The target is 8-oxo-dGTP diphosphatase from Holdemania massiliensis.

Target sequence: MQKTDLKQEAEPLAACDSQGRRLSYPVLRNHSAPESVLLLGAIAFIENHDHQILVSRRANQKSQGGKWECPGGMVRFRESCFAAIQRELKEELGISVAPSNCEWLGNVFRSHQKIAVFHIRMDIDTSELILQNEEVTEARWLALEDFEAWMMAGKFADFSVWVPPLIQEILKG

Starting nanobody, numbered sequentially along the chain: QLQLVESGGGLVQAGGSMRLSCAASRNIIWVEMGWHRQAPGKQRELVADILRLLTEYADSVKGRFTISRDNTKNTVYLQMNSLKVEDTAVYYCAAQDLLSPDTYWGQGTQVTVSS

The predicted pose of the binder on its target:
Amino acid sequence: MQKTDLKQEAEPLAACDSQGRRLSYPVLRNHSAPESVLLLGAIAFIENHDHQILVSRRANQKSQGGKWECPGGMVRFRESCFAAIQRELKEELGISVAPSNCEWLGNVFRSHQKIAVFHIRMDIDTSELILQNEEVTEARWLALEDFEAWMMAGKFADFSVWVPPLIQEILKG
Amino acid sequence: QLQLVESGGGLVQAGGSMRLSCAASRNIIWVEMGWHRQAPGKQRELVADILRLLTEYADSVKGRFTISRDNTKNTVYLQMNSLKVEDTAVYYCAAQDLLSPDTYWGQGTQVTVSS
């Protein structure tokens, strides 16, 4: 018997083939997949009035625990990319967003993932957030000028290598 | 539902140019768009893909084909220059809406390049 304990079923995730087409079947979380398969993810750049980006600290028990990231997660099977970001923001931070509050910036490709990137403008005090302790231990508004310093210091989880070019495009627009 | 209608195909001599259009039934601001093609007896292959910030091309068309989008007209274009006989195929528009888990395809438009 594998680790498929009936108490803890692996989460079914959305994936696409090398041509960008969604697969008609799920890829189970933490199961291996062919090299040509990309898991789908979504992240949010939440920007406030002062041009700061909301970052959250991963819970210690998660992979790369204690590292910082923009909020987001994997897209579930039969879930849209936007529905995934709505779910992740509600679960991790207790906030709700609608399509009218969001702009899709494009996708980033990393490792075996295709990640939809959303830009959200929101003025919310971090004291108003409802953090899910199993996912996020703290949240902070980070000034754009500090983003590169945090990246260089290794504070960010996996997205640190692709974030600066995308942020620069946001600033130009 | 998102409906896609391709147009602009036809017969063209090698070395010539042609522009394909793909009109969507609603706005495409949140839609990934791309062009695929299928030559007789071959599998469908990606030709060009347009994401909001990035474009990608098949190696066989780089430098000759240009994909672009006009969100105000809900339309994606494929400009094909320096056409070759091997570019002969049915060209399909494809879309993935970020608000839907579904993929959408057009009916296809024939491009025939004569020598």
């Amino acid at each position: 018997m594998q680790k498929t304990d009936l108490k803890q079923e692996a989460e079914p995730l959305a994936a696409c083939d090398s041509q960008g087409r969604r697969l008609s079947y799920p890829v189970l979380r933490n199961h291996s997949a062919p090299e040509s398969v990309l898991l789908l993810g979504a992240i949010a750049f939440i920007e406030n009035h002062d041009h700061q980006i909301l970052v959250s600290r991963r819970a210690n028990q998660k992979s790369q625990g204690g590292k910082w990231e923009c909020p987001g997660g994997m897209v579930r099977f039969r879930e849209s990319c936007f529905a995934a970001i709505q779910r992740e923001l509600k679960e991790e931070l207790g906030i709700s967003v609608a399509p009218s509050n969001c702009e899709w910036l494009g996708n980033v490709f990393r490792s075996h993932q295709k990640i939809a990137v959303f830009h959200i403008r929101m003025d919310i005090d971090t004291s108003e957030l409802i953090l899910q302790n199993e996912e996020v231990t703290e949240a902070r508004w980070l000034a754009l000028e500090d983003f590169e310093a945090w990246m260089m210091a290794g504070k960010f989880a996996d997205f640190s290598v692709w974030v600066p070019p995308l942020i620069q495009e946001i600033l130009k627009g | 539902q998102l409906q896609l209608v391709e147009s602009g195909g036809g017969l063209v001599q090698a070395g010539g140019s042609m522009r394909l259009s793909c009109a969507a039934s609603r706005n495409i601001i949140w839609v990934e768009m791309g062009w695929h093609r299928q030559a007789p007896g071959k599998q469908r292959e990606l030709v060009a893909d347009i994401l909001r910030l990035l474009t990608e091309y098949a190696d066989s068309v780089k430098g000759r084909f240009t994909i672009s989008r006009d969100n105000t007209k809900n339309t994606v274009y494929l400009q094909m220059n320096s056409l070759k006989v091997e570019d002969t195929a049915v060209y399909y528009c494809a879309a993935q809406d970020l608000l839907s888990p579904d993929t959408y395809w057009g009916q296809g438009t024939q491009v025939t390049v004569s020598s």

All structures and binding effects described here are computed predictions, not experimental measurements.

## Variant 1: R52Y

R52Y likely makes a poorer binder than the starting design, which remains the incumbent. In the binder's CDR2, R52 lies against target E103, W104 and L105, forming a salt bridge with E103 and a hydrogen bond to the W104 backbone. Tyrosine lacks arginine's charge and flexible reach, which may explain the setback, but the variant cannot be placed reliably on the target.

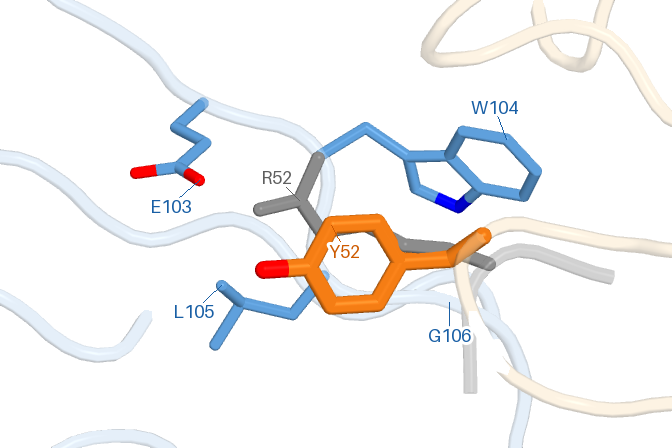
R52Y overlaid on the incumbent's pose near target E103, W104, L105 and G106, with the old side chain gray, the new one orange and target residues blue. The close-ups each come from a single predicted structure, whose polar contacts are dashed; the description keeps to bonds found in a majority of the models.

## Variant 2: W30T

With W30T in place, predicted binding is weaker than for the incumbent. W30, in CDR1, spreads its rings across target F82, P99, C102, E103, W104 and F118. The variant's position is uncertain, but threonine is presumably too small to cover this largely hydrophobic patch. W30 stays.

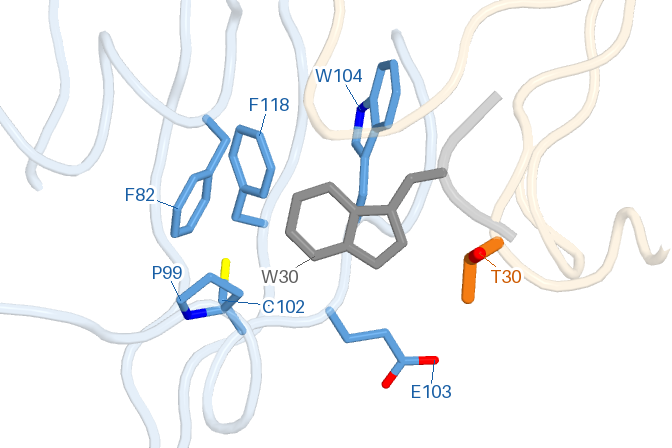
W30T beside target F82, P99, W104 and F118.

## Variant 3: L53M and P101Y

Versus the incumbent, the variant with L53M and P101Y is probably a much weaker binder. Originally, L53 in CDR2 rests on target L105, and P101 in CDR3 on target R78. No dependable arrangement emerges for the new residues, and their effects cannot be separated. Neither is kept.

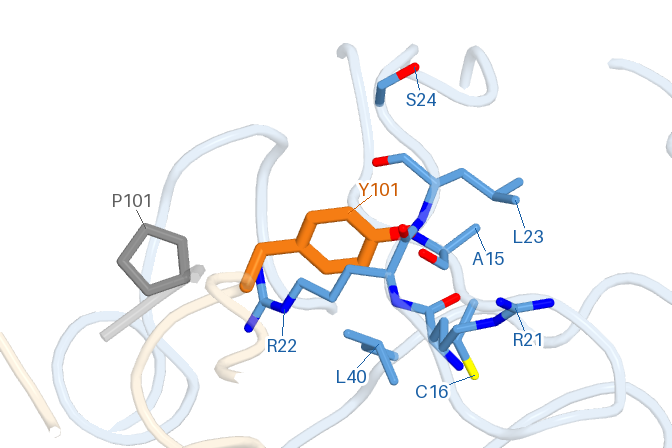
P101Y overlaid on the incumbent's pose near target R21, R22 and L23.

## Variant 4: L98M

The prediction for L98M is greatly improved binding. Like leucine, methionine at this CDR3 position sits against target C81, W104 and F118, with backbone hydrogen bonds to C81 and F82. The gains appear nearby, where binder Q96 now meets target R21 and hydrogen-bonds to the backbone of G20 and R22. The flexible, unbranched methionine may let the loop settle more favorably. This variant becomes the incumbent.

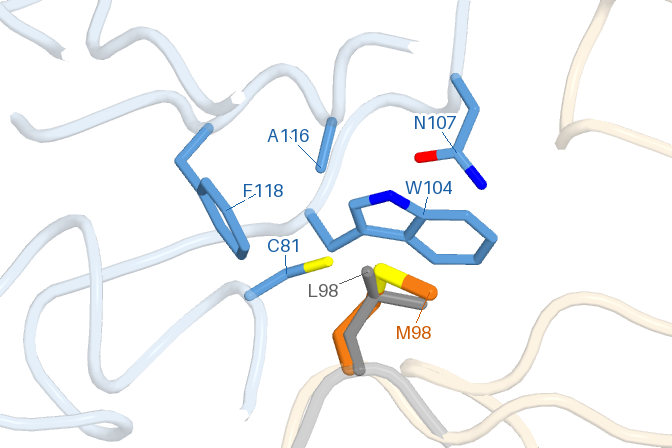
L98M among target C81, W104, N107 and F118.

## Variant 5: L99I

Once L99I is introduced, the binder is expected to hold the target far more loosely. L99 in CDR3 lies against target F82 and P99, whereas isoleucine makes only a backbone hydrogen bond to S80. Binder W30 also leaves target P99, R52 leaves L105, and E32 loses a salt bridge to R21. Branching next to the backbone seems to suit this site poorly, so L99 stays.

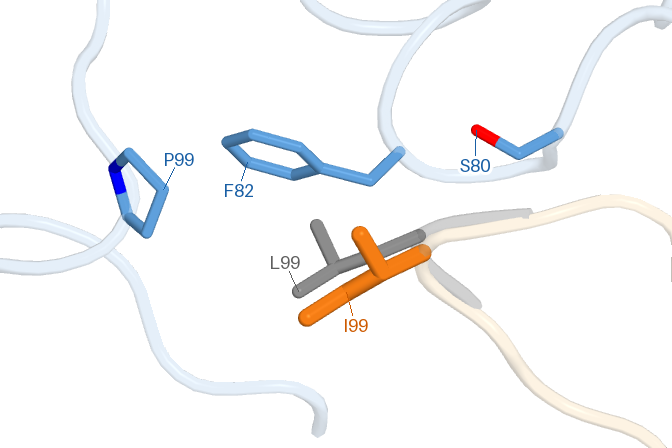
L99I near target S80, F82 and P99.

## Variant 6: L54V

L54V likely makes a better binder than the incumbent. This CDR2 position is peripheral: leucine grazes target N107 and V108, and valine only N107. Its neighbor L53, however, gains contact with target G106, V108 and V117, suggesting that the smaller residue helps the loop seat against the target's strands. The improvement comes even though binder R52 loses its E103 salt bridge and L105 contact. The new incumbent carries L98M and L54V.

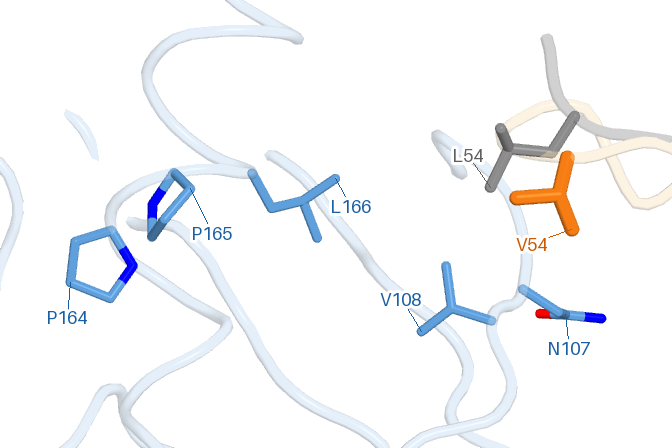
L54V near target N107, V108 and L166.

## Variant 7: E32K

With E32K in place, modelled binding is far weaker than for the incumbent. E32 in CDR1 forms salt bridges with target R21 and K114, hydrogen-bonds to N107 and touches W104. Lysine would put a positive charge beside two others. Repulsion is a reasonable inference, although the variant yields no trustworthy structure of the complex. E32 is retained.

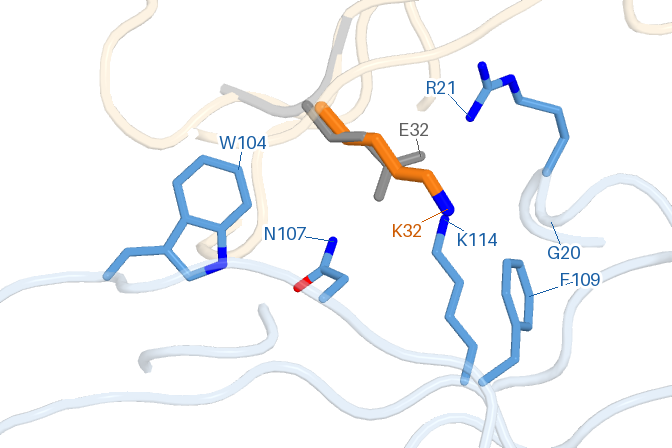
E32K overlaid on the incumbent's pose near target R21, W104, N107 and K114.

## Variant 8: L51V and S100T

Versus the incumbent, the variant with L51V and S100T is probably a much weaker binder. L51 in CDR2 contacts target N107 and F109 and pairs its backbone with that of N107. Valine instead meets W104 and G106. Binder L53 loses target G106 and V108, while R52 trades packing against W104 for E103 and L105. Binder position 100 only skims target R22 and S80 either way, so L51V is the likelier cause, though it is not isolated. Both are dropped.

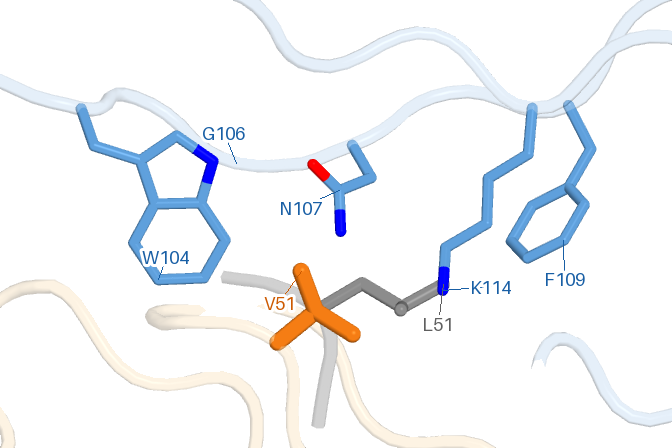
L51V near target W104, G106, N107 and F109.

## Variant 9: I29V

The prediction for I29V is essentially unchanged binding. Either side chain at this CDR1 position just brushes target W104, so removing one carbon plausibly costs little. The incumbent keeps I29.

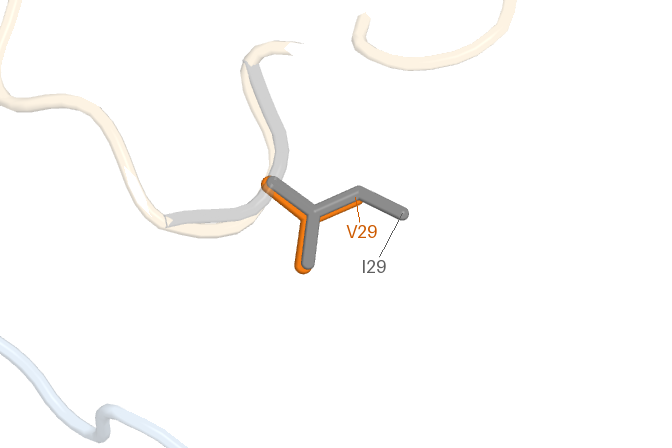
I29V, with no target residue close enough to be drawn.

## Variant 10: W30T and L53V

Once W30T and L53V are introduced, the binder is expected to hold the target far more loosely. The broad footprint of binder W30 shrinks to a slight touch on target W104. Binder L53 covers target L105, G106, V108, V117 and I170, whereas valine scarcely reaches L105 and I170. Binder L51 also loses its backbone bond to N107 and its contact with F109. Both replacements remove hydrophobic packing, so both may contribute, and neither is kept.

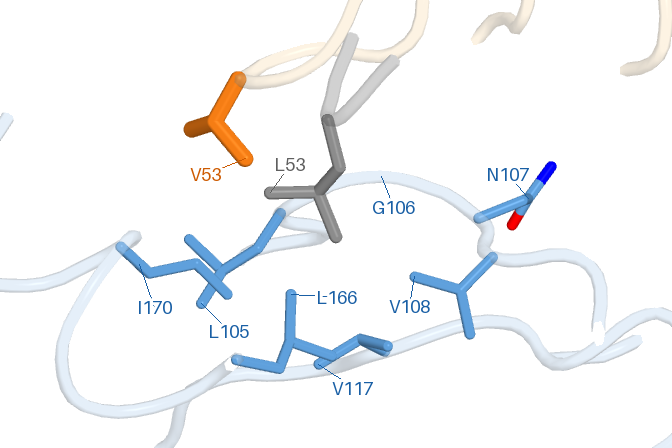
L53V near target L105, V108, V117 and I170.

## Variant 11: M98H

M98H likely makes a far poorer binder than the incumbent, in which M98 fits against target C81, W104, N107 and F118. Histidine keeps the W104 contact and the backbone bond to F82, and hydrogen-bonds to N107, but loses C81 and F118. A rigid, polar ring apparently cannot fill this mostly nonpolar site as methionine does. M98 stays.

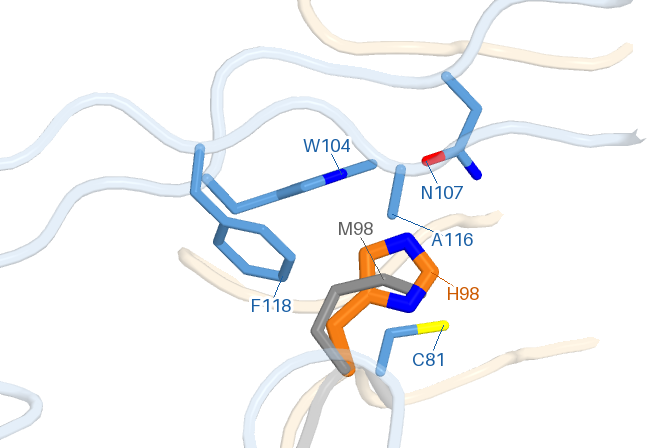
M98H among target C81, W104, N107 and F118.

## Variant 12: L99S and P101Q

With L99S and P101Q in place, computed binding is far weaker than for the incumbent. Binder L99 rests on target F82, while P101 contacts R78 and E79 and makes a backbone hydrogen bond to R22. Serine removes hydrophobic surface and glutamine may loosen the loop, but the variant's placement is too uncertain to confirm either effect. Both are discarded.

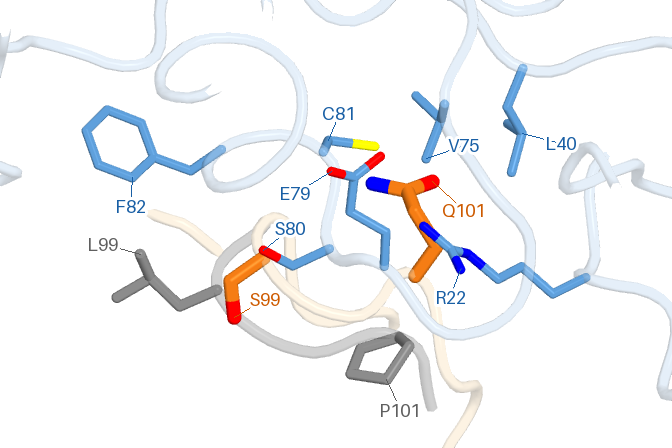
L99S and P101Q overlaid on the incumbent's pose near target R22, E79, S80 and F82.

## Variant 13: W30T

Versus the present incumbent, the W30T variant is probably a much weaker binder. Threonine gives up target F82, P99, C102, E103 and F118 and only grazes W104. Binder H36 gains contact with target Q19, and R52 recovers its E103 salt bridge, but these do not compensate. Replacing the tryptophan is thus enough for a large predicted loss without L53V, and W30 stays.

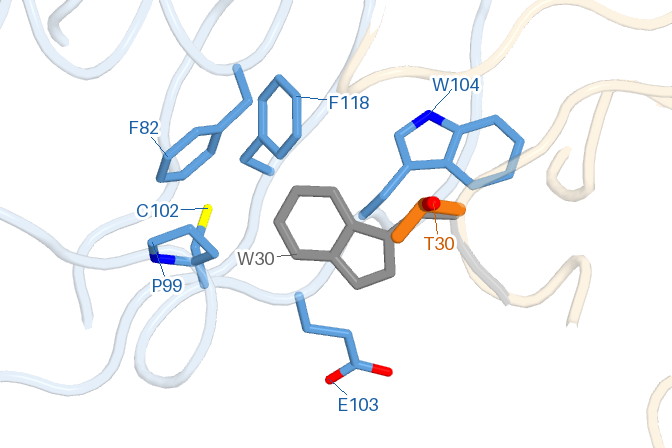
W30T beside target F82, C102, E103, W104 and F118.

## Variant 14: Q96N and P101W

The prediction for Q96N with P101W is binding about equal to the incumbent's. The shorter N96 keeps the hydrogen bond to target G20 but loses R21 and R22. W101 preserves proline's contacts with target R22, R78 and E79. Binder framework residues H36 and R44 gain hydrogen bonds to target Q19, and V54 meets target V108. Gains and losses may cancel, and the incumbent stands.

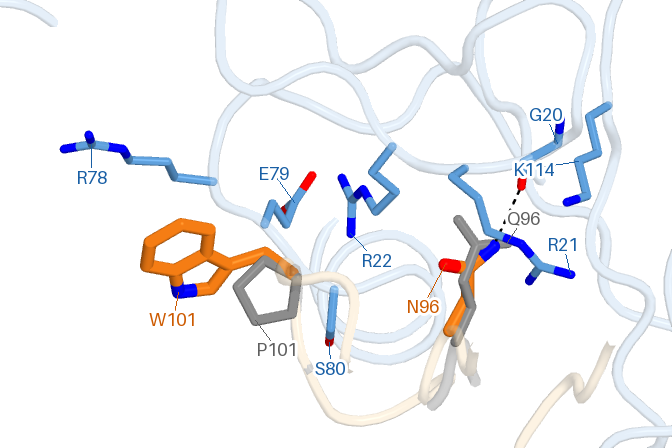
Q96N and P101W near target G20, R21, R22, R78 and E79.

## Variant 15: V54T and Q96E

Once V54T and Q96E are introduced, the binder is expected to hold the target more tightly. T54, like valine, hardly touches target N107. E96 gives up the hydrogen bond to target G20, keeps the one to the R22 backbone and adds a salt bridge with R21. Binder H36 also meets target Q19, and T103 hydrogen-bonds to the R22 backbone. The new charge pair is a plausible explanation, though neither replacement is tested alone. Both are carried forward.

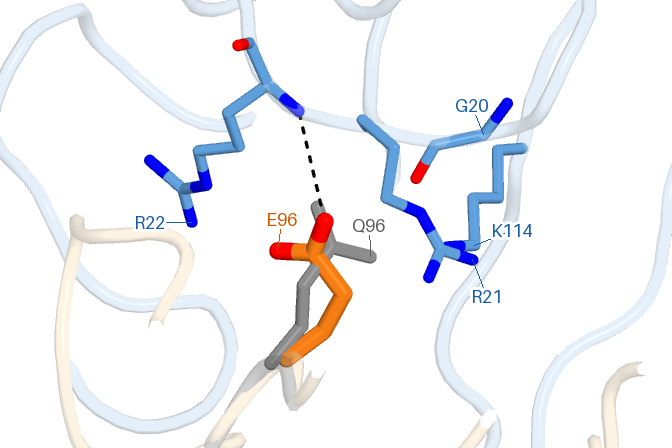
Q96E near target G20, R21, R22 and K114.

## What the target wants

The best design combines L54T, Q96E and L98M relative to the starting nanobody, and is predicted to bind far better than that design.

Final sequence: QLQLVESGGGLVQAGGSMRLSCAASRNIIWVEMGWHRQAPGKQRELVADILRLTTEYADSVKGRFTISRDNTKNTVYLQMNSLKVEDTAVYYCAAEDMLSPDTYWGQGTQVTVSS

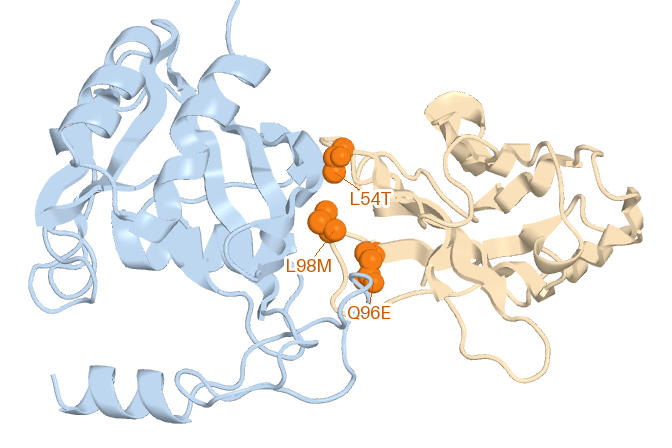
The final complex, with the target pale blue, the binder pale orange and side chains that differ from the start as orange spheres.

The predictions favor well-fitted hydrophobic side chains around target F82, W104 and F118: a large aromatic at binder position 30, methionine at 98 and leucine at 99. They also favor keeping binder L51 and L53 along the target strand from L105 to F109, although that evidence comes from paired replacements. Arginine is preferred to tyrosine at binder position 52, even though its salt bridge appears dispensable.

Near target R21 and K114, the predictions favor negative charge, supplied by binder E32 and probably reinforced by E96. Binder position 54 does well with a residue smaller than leucine, and 29 tolerates valine. Position 101 accepts tryptophan, at least alongside Q96N.

The changes to avoid in the binder are shrinking W30, reversing the charge at 32, placing a polar ring at 98 and moving the branch point next to the backbone at 99, and perhaps also at 51 and 53.